Mutations in a minibinder against kynureninase

The binder covered a surface of kynureninase from an Acidimicrobiaceae bacterium made up of a helix face, a short strand with its flanking loops, and the proline-rich tail of the chain. The binder was a helical protein of 90 residues. All structures and outcomes here were computed, not measured in an assay.

Target sequence: MLLDAGMERVYEKSVALSERFIQLSDQQLTTLGFDVRSPRNSDQRGSHVALFHPYAQAVGLALINEQAVIPDFRPPDLLRFGFAPLYTSFADVDATVDRIVDVVEGGGIDRWRDENPLVP

Starting binder: MLEEFLSYYRRVQALYERLVDERPSDPAVARRILADIREAARRALSWYERARREGADPAVLALMEKKLKEINWYIQAADAWVKIYEKRAQ

Predicted complex (target, then binder):
Amino acid sequence: MLLDAGMERVYEKSVALSERFIQLSDQQLTTLGFDVRSPRNSDQRGSHVALFHPYAQAVGLALINEQAVIPDFRPPDLLRFGFAPLYTSFADVDATVDRIVDVVEGGGIDRWRDENPLVP
Amino acid sequence: MLEEFLSYYRRVQALYERLVDERPSDPAVARRILADIREAARRALSWYERARREGADPAVLALMEKKLKEINWYIQAADAWVKIYEKRAQ
Repeated sequence: MLLDAGMERVYEKSVALSERFIQLSDQQLTTLGFDVRSPRNSDQRGSHVALFHPYAQAVGLALINEQAVIPDFRPPDLLRFGFAPLYTSFADVDATVDRIVDVVEGGGIDRWRDENPLVP
Repeated sequence: MLEEFLSYYRRVQALYERLVDERPSDPAVARRILADIREAARRALSWYERARREGADPAVLALMEKKLKEINWYIQAADAWVKIYEKRAQ
């Protein structure tokens, strides 16, 4: 019973983290071209939240290189963000959204969209 | 030349998914996966360069170029993951 209660609290935090990320995405990222593509019902999604962006790859590169955030890129246009409840605070979720905003408003898409060192 | 290129592109994807999903506890395993990603990427680039030299259809070259941008992302992300796994092992 005590172990079951502990696992229930971990699951509840996982849901709360992803819900907070979805809420902040709706409030701050939609106007920047993002769209939440994960089911909004927590019973129908895992712990990751998928964001669509037409320049998802450039956003991802900017996050990795400029903000030390590593999303999971699903070509051509999805970035997935995972929030492990044992290692992630709610402040970390807020910071992740802030870093996405900083990248996009700071011109990160332009910096990473058309340059690829593997292609001349 | 496109099919050979795509086989290496798909190999990069598969190796990256292995790195992220398996989360190897031994950093030597993670470093080996990254090395295999880099080799597959180099092979893909070699096929693209050959296609360009041989005057392949511009649409085929454009597709290859888009895939090379994705390969660059995989390399940078994989490098970042290996650094995380190395820190965990210390």

The starting design, which had no reliable pose on the target, served as the first running best. Each variant was made from the running best and compared with it.

Y16T likely disfavored complex formation. It replaced an aromatic ring in the binder's first helix with a small polar side chain. Neither version settled on the target, so contacts could not explain the decline.

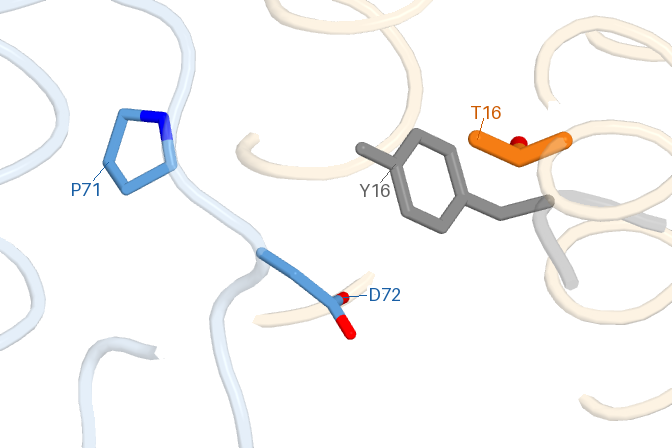
Y16T near target P71 and D72, with the old side chain gray, the new one orange and target residues blue. Dashes in these pictures mark polar contacts in a single prediction; the description keeps to bonds found in a majority of the models.

The Y48F/E70P variant was predicted to be inconsequential. It removed a hydroxyl from the second helix and put a proline, which usually strains a helix, into the third. The placement remained uncertain, so the tie said little about either position.

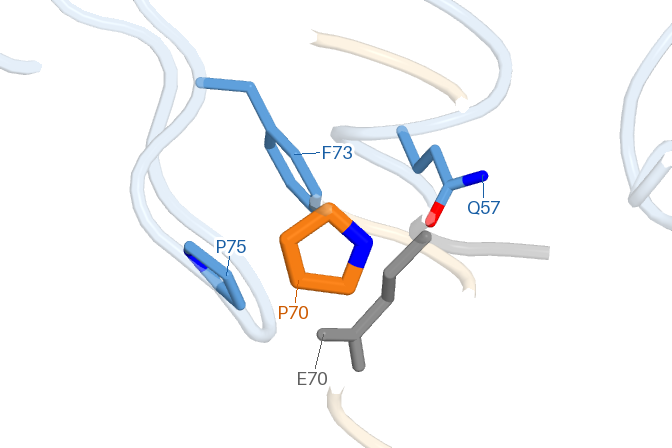
E70P with target Q57, F73 and P75.

A41R/W73Y greatly improved predicted binding and became the running best. A defined pose appeared. Binder Y73, in the third helix, lay against target Q57, G60, L61, I64 and F73 and hydrogen-bonded to the backbone of P71. Binder R41, in the second helix, reached the target's tail, bonding to the L118 backbone and resting on P120. Tyrosine plausibly suited a greasy hollow with a backbone partner at its edge, and arginine had the length to reach the tail, but their shares of the gain could not be separated.

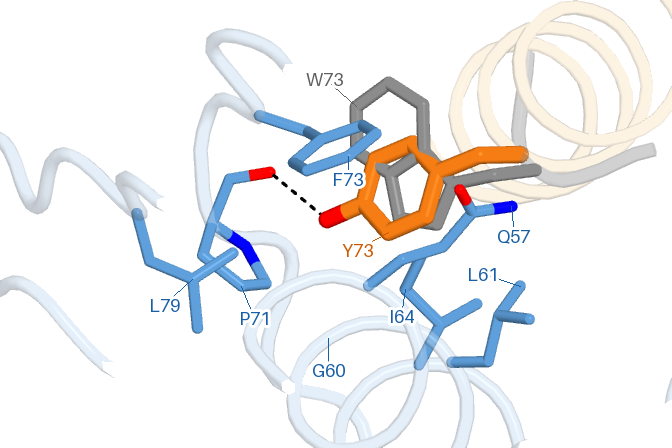
W73Y among target Q57, G60, L61, I64, P71 and F73.

The A77Y variant came out as a severely impaired binder in the prediction. Binder A77, one turn beyond Y73, had only grazed target I64 and I70. With tyrosine there, the defined pose vanished, suggesting that the ring had no room between the binder helix and the target.

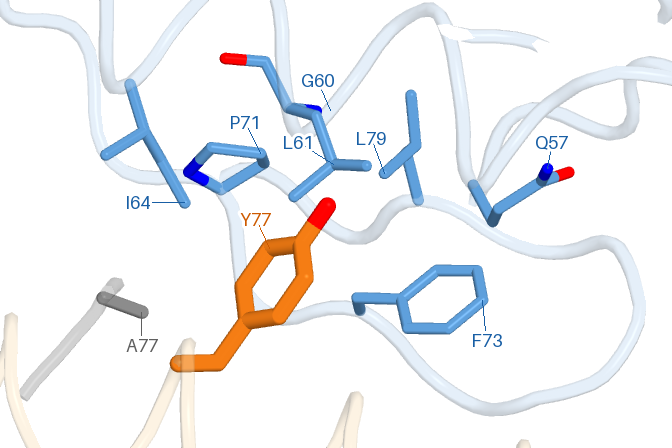
A77Y with target G60, L61, I64 and P71.

R41Q/A80E likely disfavored complex formation. The shorter Q41 kept no steady hold on the tail, while E80 still lay on target I70, placing a charge beside a hydrophobic side chain. Binder L68 and N72 picked up packing on target L118 and P117, and binder Q76 lost its hydrogen bond to E115. Either mutation could have been responsible.

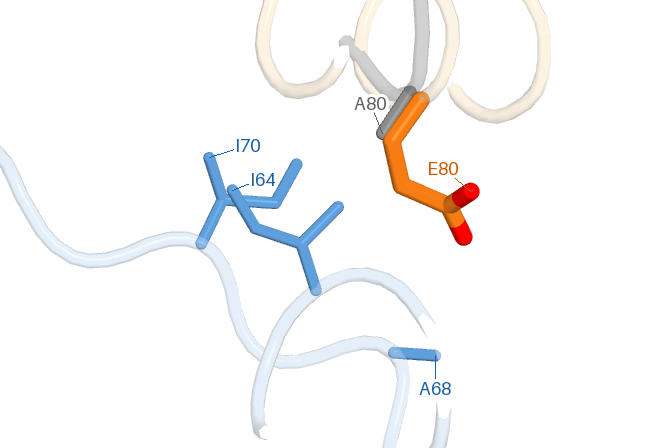
A80E beside target I64, A68 and I70.

The verdict on Q76H was a predicted benefit, and it joined the running best. Binder Q76 had packed on target L61 and hydrogen-bonded to N65 and E115. Histidine kept the L61 and N65 contacts, gave up E115 and added packing on W112. A flat ring with polar nitrogens appeared to suit a site that offered both a tryptophan and an amide.

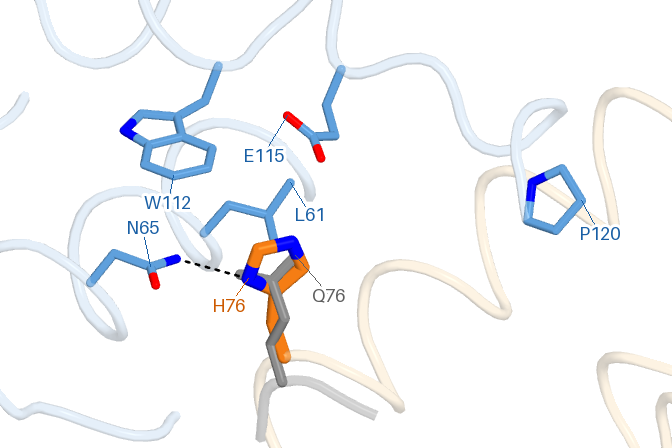
Q76H with target L61, N65, W112 and E115.

A77L sharply weakened predicted binding. Leucine packed on target I64, but binder H76 lost W112 and binder Y74 lost its hydrogen bond to the target F73 backbone. Along the tail, binder R41 switched its backbone partner from P117 to L118, and binder N72 gained contacts with V119 and P120. The extra bulk seemed to have shifted the helix out of its seat.

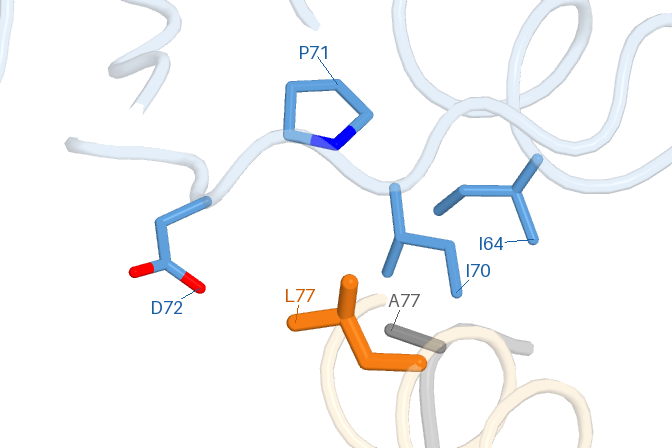
A77L against target I64, I70, P71 and D72.

The R41I/E70D variant was modelled as an equivalent binder and was not kept. Isoleucine gave up the arginine's backbone bond and P120 packing and only brushed target L118, while D70 lay on target P75 as the glutamate had. Binder E65 and L68 gained target V119, and binder K69 moved from P117 to N116. Arginine was therefore dispensable in this combination, perhaps because the tail found other support.

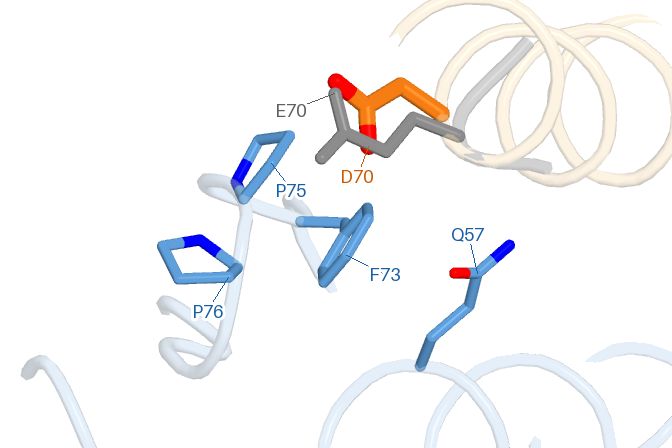
E70D with target Q57, F73, P75 and P76.

N72F likely disfavored complex formation by a wide margin. Binder N72 had hydrogen-bonded to target E115. Phenylalanine packed on L61, E115 and P117 but could not make that bond, and binder Y74 again lost its link to the target backbone. The position appeared to need a small polar group more than added hydrophobic surface.

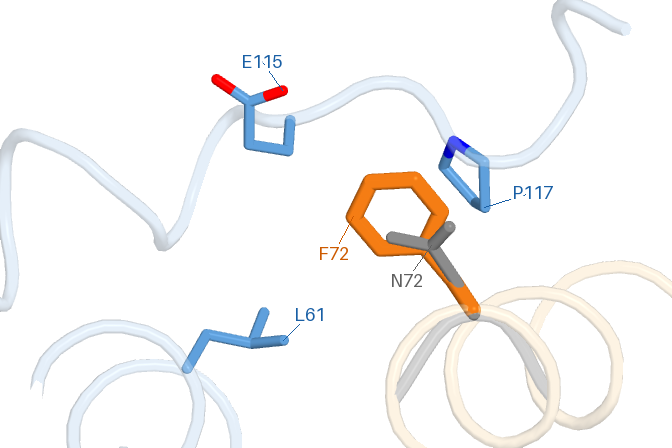
N72F with target L61, E115 and P117.

For Y74F, the computed effect was inconsequential, and tyrosine stayed. Removing the hydroxyl ended the bond to the target F73 backbone, and the ring packed on P75 instead. The bond was evidently replaceable, so its loss alone was unlikely to explain the earlier declines.

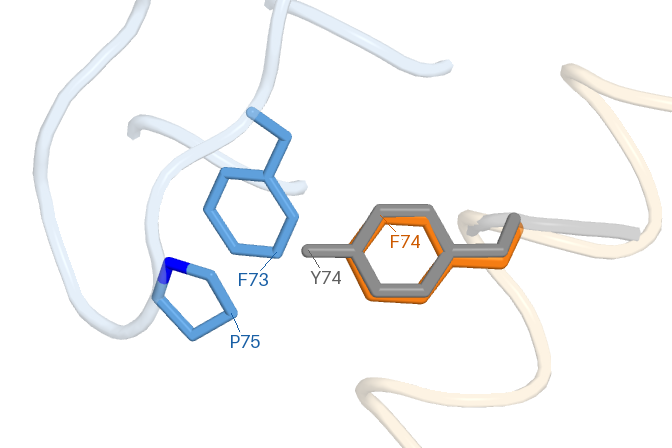
Y74F beside target F73 and P75.

Y74W/A77L greatly weakened predicted binding. With both side chains enlarged, the binder no longer held a dependable pose. A77L had already been very costly alone, so the effect of the tryptophan could not be judged.

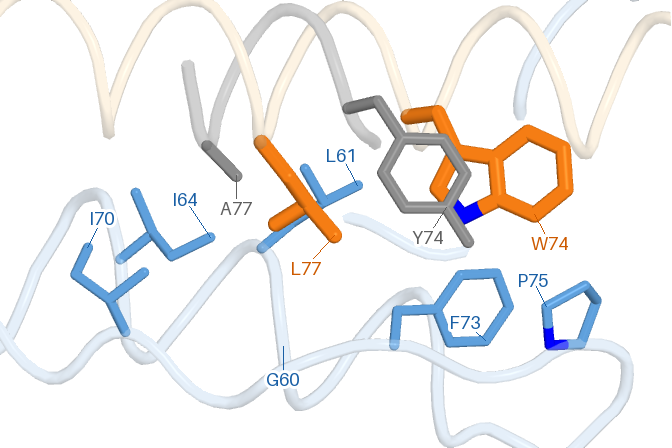
Y74W/A77L with target I64, I70, F73 and P75.

The A77V variant was predicted to be a badly impaired binder. Valine packed on target I70, and binder Y74 lost its backbone bond. Valine favors helices less than alanine does, but crowding was the simpler reading, since it also accounted for leucine and tyrosine. Alanine's light contact had probably marked a tight space.

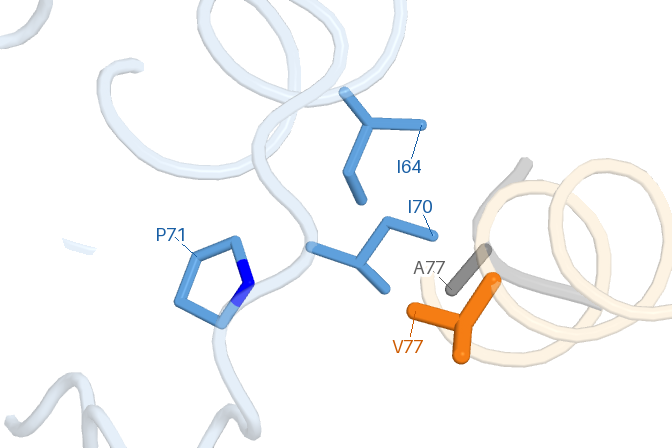
A77V against target I64, I70 and P71.

L45I likely favored complex formation and was carried into the running best. In the second helix, L45 had hardly reached target L118, whereas isoleucine packed against it. Binder R41 moved its hydrogen bond from the P117 backbone to that of L118, binder E65 gained packing on P117, and binder N72 bonded to the V119 backbone. Branching closer to the main chain seemed to give the tail a better-shaped surface to lie on.

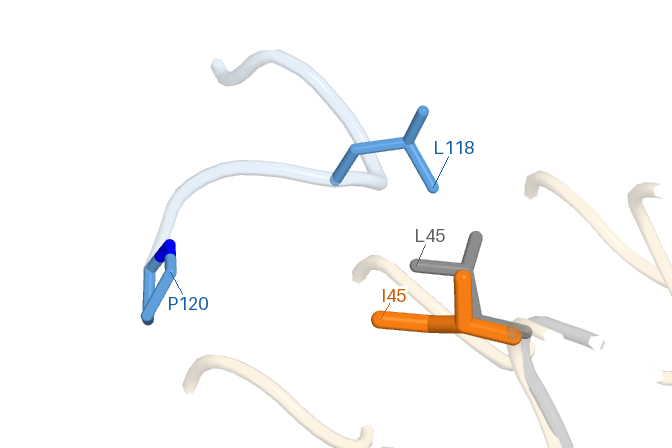
L45I with target L118 and P120.

The R41Y/Y74D variant was computed to be detrimental. Y41 packed on target P117 in place of the arginine's contacts with L118 and P120, and the short, charged D74 had no lasting partner. Binder E65, L68 and K69 all lost P117, although L68 gained L118 and binder N72 gained E115 and P117. The cost could have come from the rearranged tail, the missing ring at 74, or both.

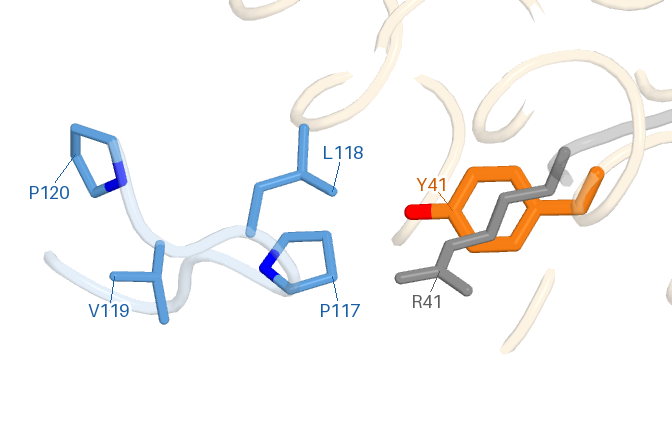
R41Y with target P117, L118, V119 and P120.

K69R had no appreciable effect on predicted binding, and lysine was retained. Both residues packed on target P117 and hydrogen-bonded to Q57 through their own backbone. That bond did not depend on the side chain, and either long stem could apparently cover the proline.

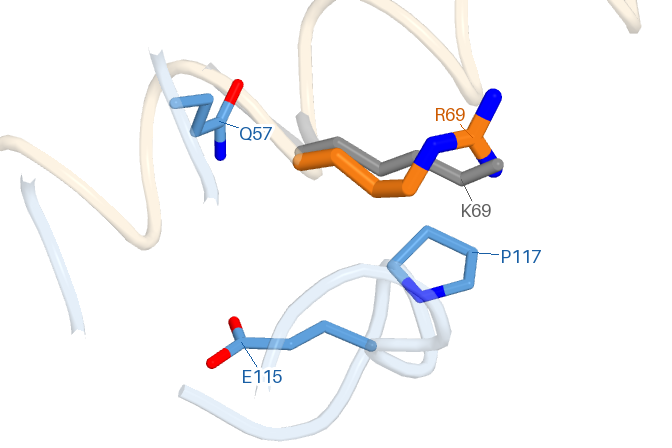
K69R with target Q57, E115 and P117.

The Y73F/I75V variant was modelled as an impaired binder. Phenylalanine at binder position 73 kept the tyrosine's packing but lost the hydrogen bond to the target P71 backbone. The shorter V75 only skimmed target P120, where isoleucine had packed. Each mutation removed a plausible support, and neither was tried alone.

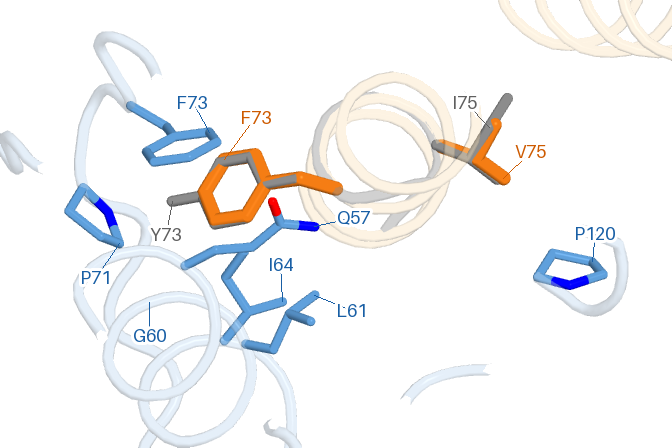
Y73F/I75V with target Q57, G60, L61, I64, P71, F73 and P120.

The best design overall carried A41R/L45I/W73Y/Q76H. Its predicted binding was far better than that of the start, and its modelled interface was confident.

Final binder: MLEEFLSYYRRVQALYERLVDERPSDPAVARRILADIREARRRAISWYERARREGADPAVLALMEKKLKEINYYIHAADAWVKIYEKRAQ

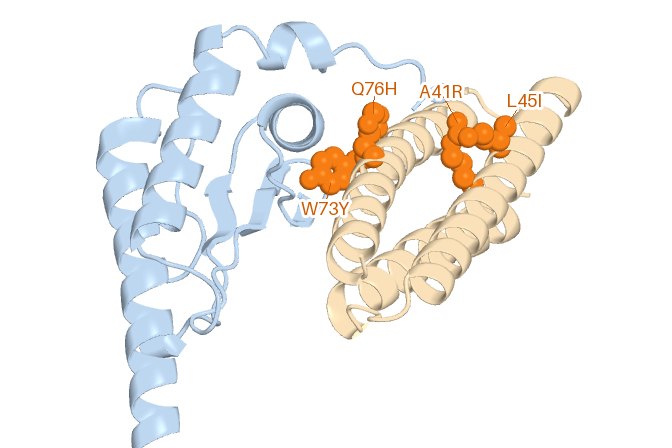
The final complex, with the target pale blue, the binder pale orange and the side chains that differ from the start as orange spheres.

The predictions favored a binder whose third helix sat close against the target's helix and strand. Tyrosine at binder position 73 lay at the center, with its ring on target Q57, G60, L61, I64 and F73 and a hydrogen bond to the P71 backbone. Position 76 did better with histidine, which combined packing on target L61 and W112 with a bond to N65. Position 77 needed to stay alanine among the residues tried, and binder A80 and W81 covered target I70 beyond it. Position 74 accepted tyrosine or phenylalanine.

Along the target's tail, the predictions favored hydrophobic packing paired with bonds to the exposed backbone. Binder I45 and Y48 met target L118, binder E65, L68 and K69 met P117, and binder I75 met P120. The small, polar N72 bonded to the backbone of target N116, P117 and V119. Arginine at 41 added a backbone bond but was not always required, and position 69 took lysine or arginine. The clearest things to avoid were added bulk at 77 and a large hydrophobic ring at 72, both of which lowered predicted binding sharply even where they made new contacts.